The target is photoactive yellow protein from Bacteroidota: MAKTLNFSEQDAFRVLDDAPEVVLDQADFGIIKMTRKGEVMHYNPYESALAGIAPQDALGKNFFTQIAPCTNNFMVAARFMQEEEPVDETIPYVFTYKMTPTKVTLRLLAPRGEDHVYLLVKKE

The starting antibody Fv, with heavy (HC) and light (LC) chains each numbered sequentially, is: VH: EVKLVESGGGLVKPGGSLKLSCAASGFTLSKYAMSWVRQTPEKRLEWVATITAIDDIIYSLDSVKGRFTFFRDNARNTLYLQMSSLRSEDTAMYFCSRNTAGFELQYWGQGTLVTVSS VL: DVLMTQTPLSLPVGLGDQASISCRSSQSLLDGGGGNTLEWYLQKPGQSPKLLIYKISNRYSGVPDRFSGSGSGTDFTLKISRVEAEDLGVYYCFQIYGTTMTFGGGTKLEIK

In silico complex, binder last:
Amino acid sequence: MAKTLNFSEQDAFRVLDDAPEVVLDQADFGIIKMTRKGEVMHYNPYESALAGIAPQDALGKNFFTQIAPCTNNFMVAARFMQEEEPVDETIPYVFTYKMTPTKVTLRLLAPRGEDHVYLLVKKE
Amino acid sequence: EVKLVESGGGLVKPGGSLKLSCAASGFTLSKYAMSWVRQTPEKRLEWVATITAIDDIIYSLDSVKGRFTFFRDNARNTLYLQMSSLRSEDTAMYFCSRNTAGFELQYWGQGTLVTVSS
Amino acid sequence: DVLMTQTPLSLPVGLGDQASISCRSSQSLLDGGGGNTLEWYLQKPGQSPKLLIYKISNRYSGVPDRFSGSGSGTDFTLKISRVEAEDLGVYYCFQIYGTTMTFGGGTKLEIK
Repeated sequence: MAKTLNFSEQDAFRVLDDAPEVVLDQADFGIIKMTRKGEVMHYNPYESALAGIAPQDALGKNFFTQIAPCTNNFMVAARFMQEEEPVDETIPYVFTYKMTPTKVTLRLLAPRGEDHVYLLVKKE
Repeated sequence: EVKLVESGGGLVKPGGSLKLSCAASGFTLSKYAMSWVRQTPEKRLEWVATITAIDDIIYSLDSVKGRFTFFRDNARNTLYLQMSSLRSEDTAMYFCSRNTAGFELQYWGQGTLVTVSS
Repeated sequence: DVLMTQTPLSLPVGLGDQASISCRSSQSLLDGGGGNTLEWYLQKPGQSPKLLIYKISNRYSGVPDRFSGSGSGTDFTLKISRVEAEDLGVYYCFQIYGTTMTFGGGTKLEIK
């Protein structure tokens, strides 16, 4: 049984959902769990360290409007506002961490019928 | 099977108003993002607006903000564009389109012509 | 505001010829607003536009394999390996950037 999460996992949504929080918190990539409207439900330490936002300070905040406004667009936020077609998309992106543009790879996970989604962030 | 039919176009003077309709069949309108695209007499295509499936979030051209209102009536499976303060540059064939999850413009109606002229 | 520049404006070709259409964006797809969102649409005479290519190089369902898309950054190309009469019309590139979507100015493919 694997204890290490993989950014490229084929069945990533189920694996993340089944993982204990301690496993999410040990990942070597960013993991944000949120409602489709962007209310943060989990924000792992890897992403916390890059963004300089403590995990407890992110909880309950809107990711797209309060934490990462650069994602409030057609490439990230609007994709989660879809319901009928499942989303598992990996895209190149530039996050602004503490005013510094940083190349990342994003993976958007929003299967049909789920009330929560994941955004995975891999630094390049 | 998927079909989109626009209507409500016509001739209107500058400053006037029109309400366009886009009747959808073969799918449940409320489950999909939808867009309006217009084509000028010079055959240029211009994206006008997109309304998301969840919460009806609107993205639109700055030039139409405050003049055009976008909404849907899920009971009638119909998308609407209410235009006001029309200008000559709004003259175009108006299409509605159903978006994919990636916002590709997958299905298009036949269009309805709006002419804004003195 | 993103500007999409297409060349040529008009492209007369013989049946069976290769055709190549260029699209240049004023902003890179990789700067955080656009990703890989470059698309191509064809509007045949008297018809509504139809999706041909999405994500730069992916053919939409039912699109013949004589159509191919390529490019990166700001420069993109649509190629038709052997033009058929049904291919005539106006070709538009299309990009999603930030909170807007933008079409190129169009290229009219004509059979000479």

All structures and outcomes here are predicted by computation, and none has been checked by experiment.

What happens when the starting design, the first parent, receives HC p.Phe103Tyr and LC p.Ile96Thr?

Prediction: The design comes out level with the parent. In CDR-H3, HC Phe103 rests against target Phe74, Ala78, Arg79 and Gln82. Tyrosine stays against Phe74 and Ala78 and hydrogen-bonds to the Ala78 backbone, while the smaller LC Thr96 only grazes Phe74. Gains and losses may cancel.

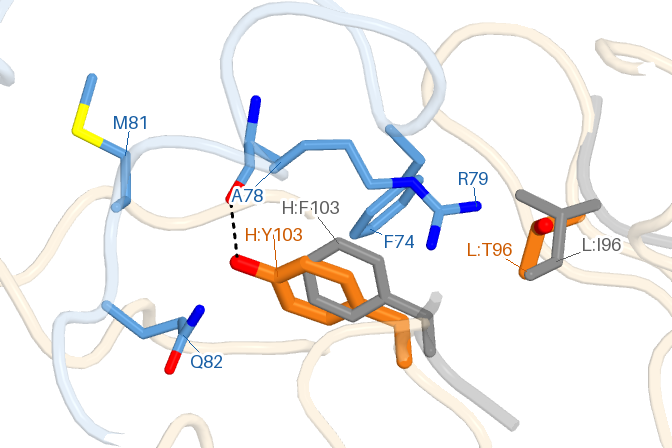
HC p.Phe103Tyr and LC p.Ile96Thr near target Phe74 and Ala78, with old side chains gray, new ones orange and target residues blue. In every panel, a dashed line is a polar contact in that particular model; the text follows the consensus of the predictions, so the two can differ.

How do LC p.Gly35Ser, p.Lys55Met and p.Thr99Arg fare?

Prediction: They come out far behind. Neutral methionine cannot keep the CDR-L2 salt bridge to target Glu89, and LC Ser35 makes no lasting contact. LC Arg99 adds hydrogen bonds to the target backbone at Pro69 and Asn72, apparently without offsetting the losses.

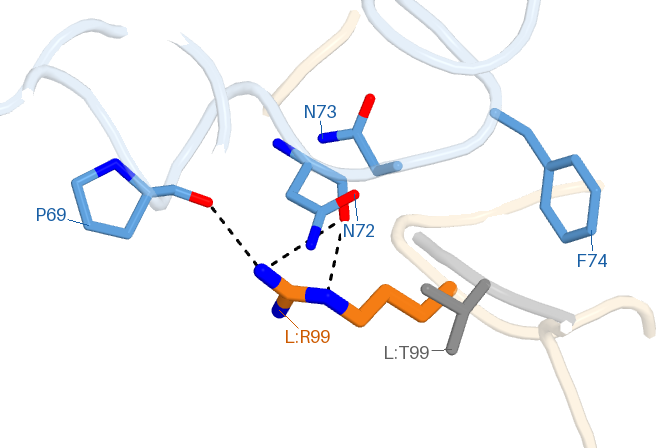
LC p.Thr99Arg beside target Pro69, Asn72 and Asn73.

What is the effect of HC p.Gln106Glu with LC p.Tyr60Ala?

Prediction: Design and parent finish about even. HC Gln106 only brushes target Glu85, so the like charge introduced there seems tolerable. LC position 60 has no steady target contact either way.

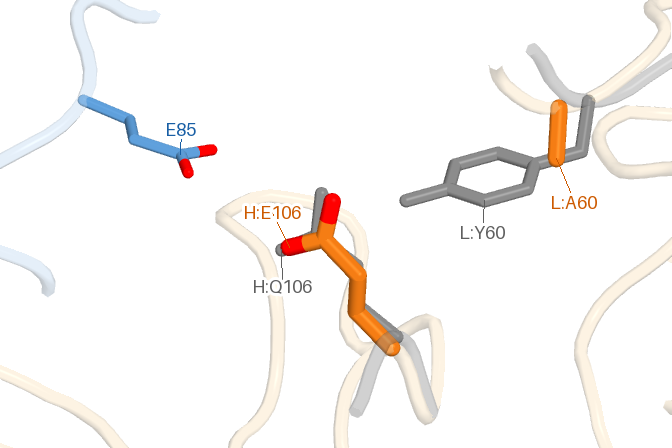
HC p.Gln106Glu and LC p.Tyr60Ala, with target Glu85.

Where do HC p.Phe103Trp and LC p.Gly34Arg leave the design?

Prediction: It falls far behind, and its placement on the target is unreliable. Tryptophan might crowd the site by target Phe74, or arginine might disturb CDR-L1 near target Met75, but no dependable contacts are available to decide.

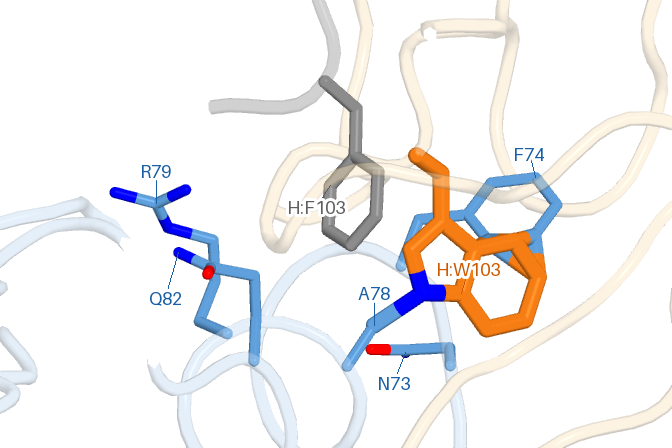
HC p.Phe103Trp with target Phe74, Ala78, Arg79 and Gln82.

What follows from HC p.Lys31Tyr, HC p.Ile54Lys and LC p.Met101Trp?

Prediction: This design comes out far behind, with no trustworthy binding arrangement. In the parent, these positions touch target Glu84, Met81 and Phe74, respectively. Added bulk or a charge at a hydrophobic contact could be responsible.

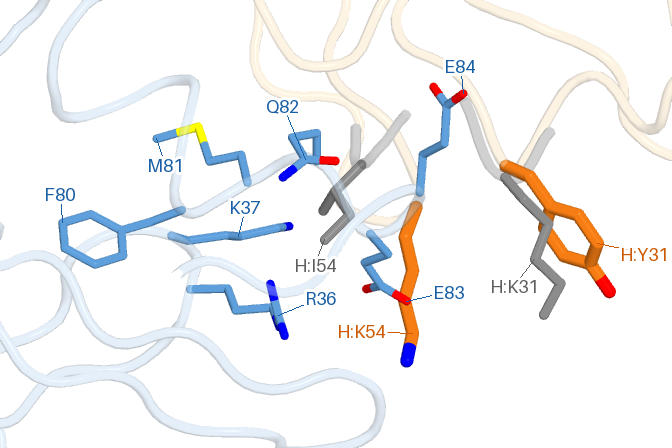
HC p.Ile54Lys and p.Lys31Tyr near target Lys37, Met81 and Glu84.

How does a design with HC p.Tyr32Phe, HC p.Phe103Ile and LC p.Gly34Thr compare?

Prediction: The parent stays ahead. HC Phe32 still lies against target Glu84, but HC Ile103 loses the contacts around target Phe74, and LC Thr34 makes no steady ones. A branched side chain probably cannot replace the flat ring's reach.

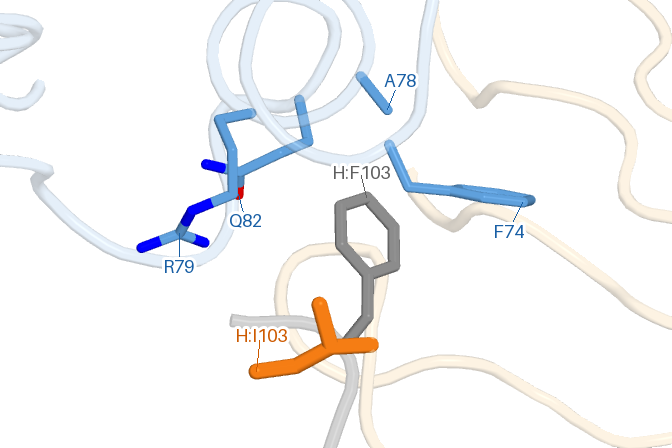
HC p.Phe103Ile with target Phe74, Ala78 and Arg79.

What do HC p.Thr52Ala, LC p.Lys55Glu and LC p.Gly98Asn do together?

Prediction: They put the design behind. HC Ala52 still touches target Met81, and LC Asn98 keeps the backbone bond to target Phe74 while adding a hydrogen bond to Asn73. The charge reversal removes the salt bridge to target Glu89, one possible cost.

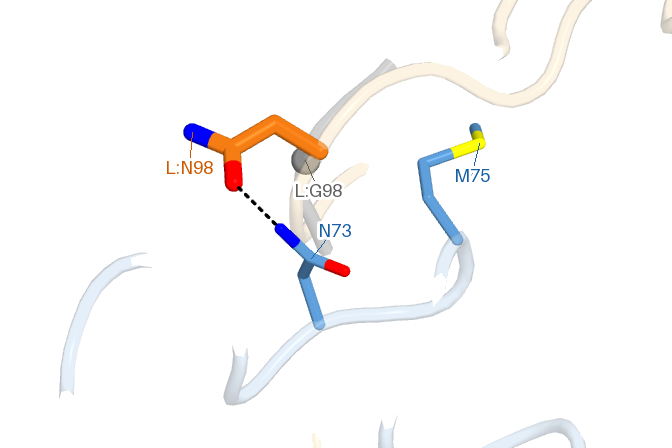
LC p.Gly98Asn near target Asn73 and Met75.

What comes of HC p.Ala33Ser, HC p.Tyr59Ser and LC p.Ile96Leu?

Prediction: The design comes out behind. HC position 33 loses its backbone hydrogen bond to target Gln82. In CDR-H2, HC Tyr59 spans target Phe74 and Ala78, whereas the short serine reaches only Phe74. LC Leu96 preserves the hydrophobic contact with Phe74.

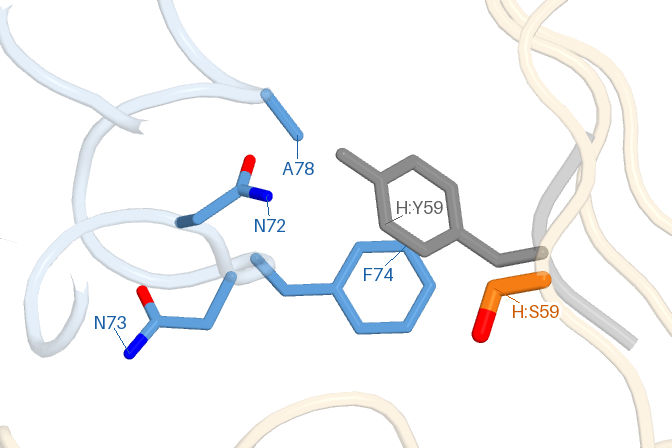
HC p.Tyr59Ser beside target Phe74 and Ala78.

How do HC p.Phe103Ser, LC p.Leu30Phe and LC p.Gly98Glu perform?

Prediction: They land far behind. Small, polar HC Ser103 abandons the target patch around Phe74 and Ala78, and LC Phe30 loses leucine's contact with target Pro92. LC Glu98 retains the backbone bond to Phe74. Lost hydrophobic packing is a plausible cause.

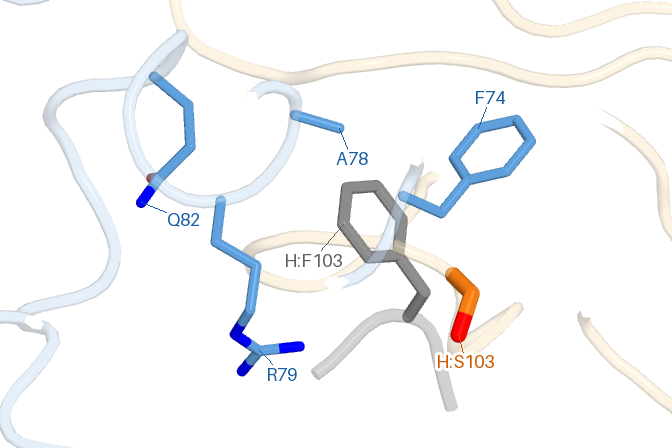
HC p.Phe103Ser with target Phe74, Ala78 and Arg79.

What results from HC p.Tyr32Phe with p.Thr100Gly?

Prediction: Neither design nor parent comes out ahead. HC Phe32 still meets target Glu84, suggesting the hydroxyl is dispensable. HC Gly100 gives up a backbone hydrogen bond to target Gln82, perhaps balanced by new contacts elsewhere, including HC Tyr59 against target Asn73.

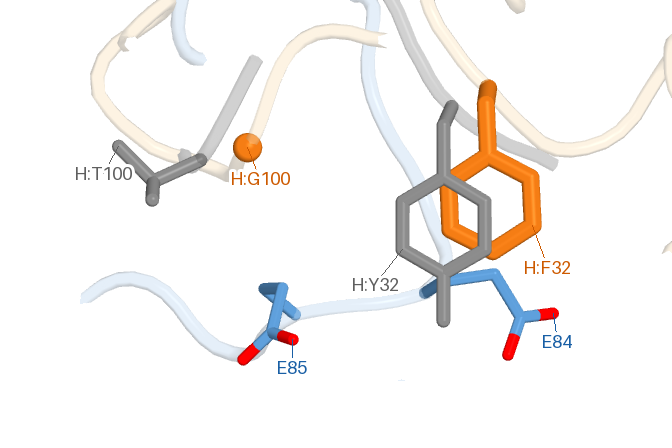
HC p.Tyr32Phe and p.Thr100Gly near target Glu84 and Glu85.

Where does the combination of HC p.Thr52Ile, LC p.Gly34Glu and LC p.Ile96Lys finish?

Prediction: It finishes far behind. HC Ile52 keeps the contact with target Met81, while LC Glu34 finds no steady partner. LC Lys96 merely skims target Phe74 and Met75, and its charge probably suits these nonpolar side chains poorly.

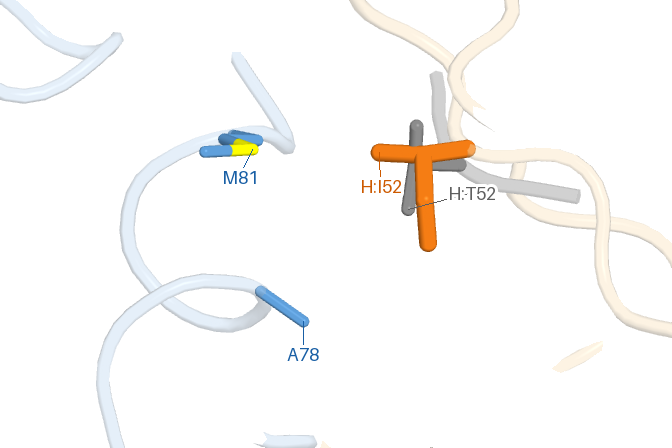
HC p.Thr52Ile beside target Ala78 and Met81.

What happens with HC p.Asp55Gly, HC p.Gly102Ser and LC p.Gly32Pro?

Prediction: The design comes out ahead and becomes the parent. In CDR-L1, LC Pro32 trades a backbone hydrogen bond to target Tyr93 for packing against Tyr93 and Val94 on a strand, and may stiffen the loop. HC Gly55 gives up the salt bridge to target Lys37, and HC position 102 still just grazes target Arg79. HC Tyr59 also gains a hydrogen bond to target Asn72. No substitution can be credited alone.

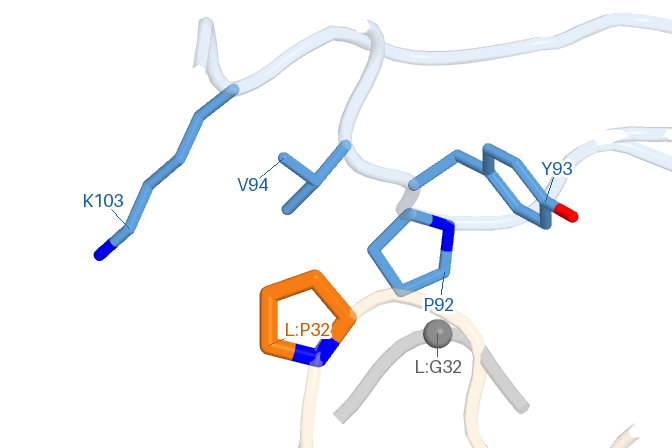
LC p.Gly32Pro near target Tyr93 and Val94, with the old binder overlaid on the new pose.

How do HC p.Thr52Leu, LC p.Pro32Ala and LC p.Gly33Met affect this parent?

Prediction: The result is far behind. Although HC Leu52 reaches target Ala78 as well as Met81, LC Ala32 no longer lies against target Tyr93, and LC Met33 loses glycine's backbone bond to target Pro92. The proline-glycine pair may shape CDR-L1 to fit this strand.

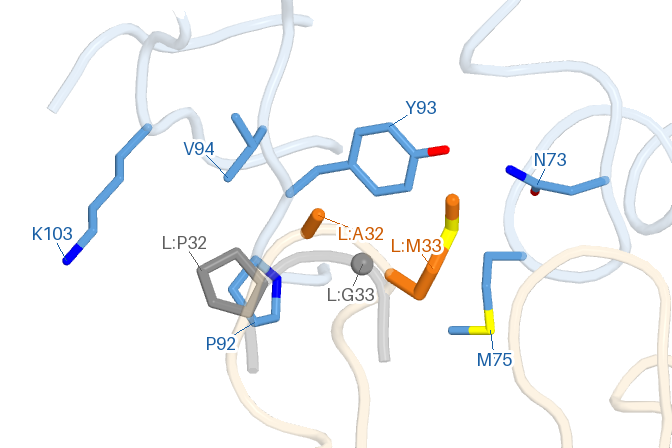
LC p.Pro32Ala and p.Gly33Met beside target Pro92, Tyr93 and Val94.

What is the outcome of HC p.Tyr59Asn, LC p.Pro32Glu and LC p.Ile96Lys?

Prediction: The parent remains far ahead. HC Asn59 loses tyrosine's contacts with target Asn72, Asn73, Phe74 and Ala78. LC Glu32 keeps target Val94 but loses Tyr93, and LC Lys96 again only skims Phe74. Each swaps a packing side chain for a more polar one, so the cost may be shared.

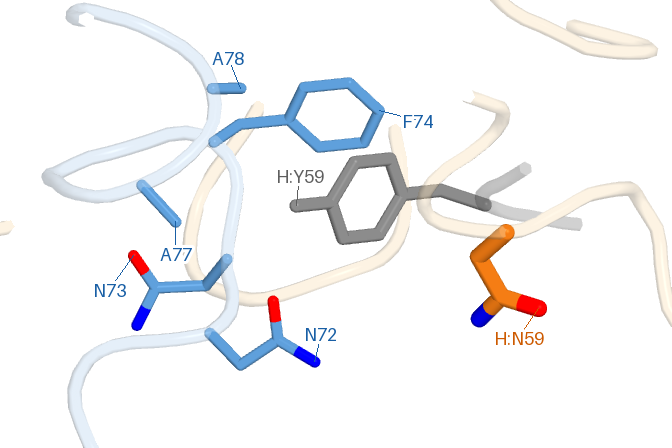
HC p.Tyr59Asn with target Asn72, Asn73, Phe74 and Ala78.

What do HC p.Ile57Val and LC p.Gly98Arg bring?

Prediction: Together they come out ahead, and this design becomes the parent. HC Val57 keeps the contact with target Met81. In CDR-L3, LC Arg98 retains the backbone bond to target Phe74 and adds a hydrogen bond to Tyr93. Arginine's long reach may explain the gain, though it is not tried alone.

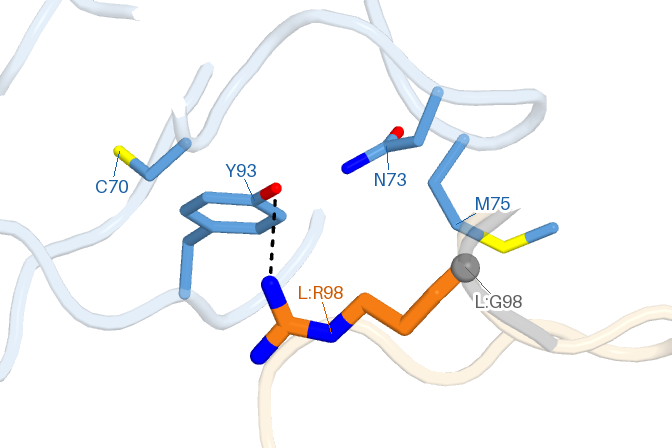
LC p.Gly98Arg near target Asn73, Met75 and Tyr93.

How does the design fare with HC p.Lys31Met and LC p.Gly33Leu?

Prediction: It comes out behind. HC Met31 lacks lysine's positive charge and hardly meets target Glu84. LC Leu33 rests on target Tyr93 but, like methionine earlier, loses the backbone bond to Pro92, suggesting that this loop needs glycine's conformational freedom.

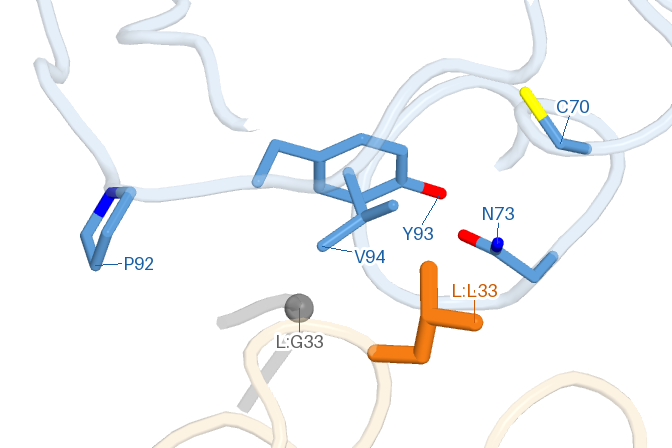
LC p.Gly33Leu beside target Pro92, Tyr93 and Val94.

The best design carries HC p.Asp55Gly, p.Ile57Val and p.Gly102Ser with LC p.Gly32Pro and p.Gly98Arg. It comes out far ahead of the start in the prediction, with a confidently modelled interface: VH: EVKLVESGGGLVKPGGSLKLSCAASGFTLSKYAMSWVRQTPEKRLEWVATITAIGDVIYSLDSVKGRFTFFRDNARNTLYLQMSSLRSEDTAMYFCSRNTASFELQYWGQGTLVTVSS VL: DVLMTQTPLSLPVGLGDQASISCRSSQSLLDPGGGNTLEWYLQKPGQSPKLLIYKISNRYSGVPDRFSGSGSGTDFTLKISRVEAEDLGVYYCFQIYRTTMTFGGGTKLEIK

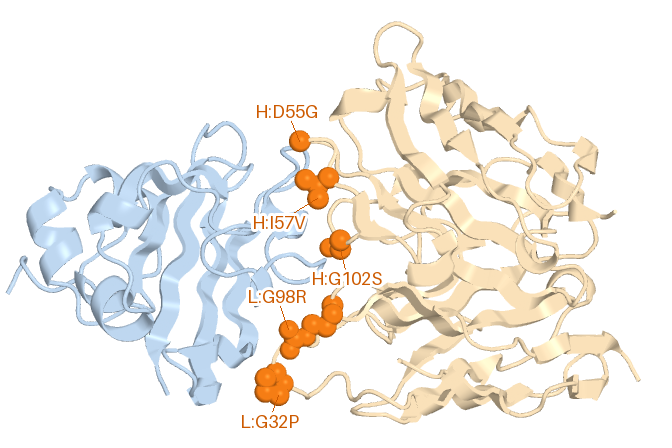
The final complex, with the target pale blue, the binder pale orange and side chains that differ from the start as orange spheres.

The predictions favor a largely hydrophobic surround for target Phe74, supplied by HC Trp47, Thr50, Tyr59 and Phe103 and LC Ile96 and Met101. HC position 103 suits phenylalanine or tyrosine, and HC position 59 suits tyrosine, which also reaches target Asn72. Target Met81 is held by HC Thr52, Ile54 and Val57, while HC Lys31 and an aromatic ring at HC position 32 meet target Glu84. Along target Pro92 to Val94, the favored arrangement is LC Pro32 for packing, LC Gly33 for a backbone bond and LC Arg98 for a hydrogen bond to Tyr93.

The predictions argue against isoleucine, serine or tryptophan at HC 103, short polar residues at HC 59, lysine at LC 96, and replacing LC Gly33 or Gly34. Because every design combines substitutions, these preferences remain inferences from groups of changes.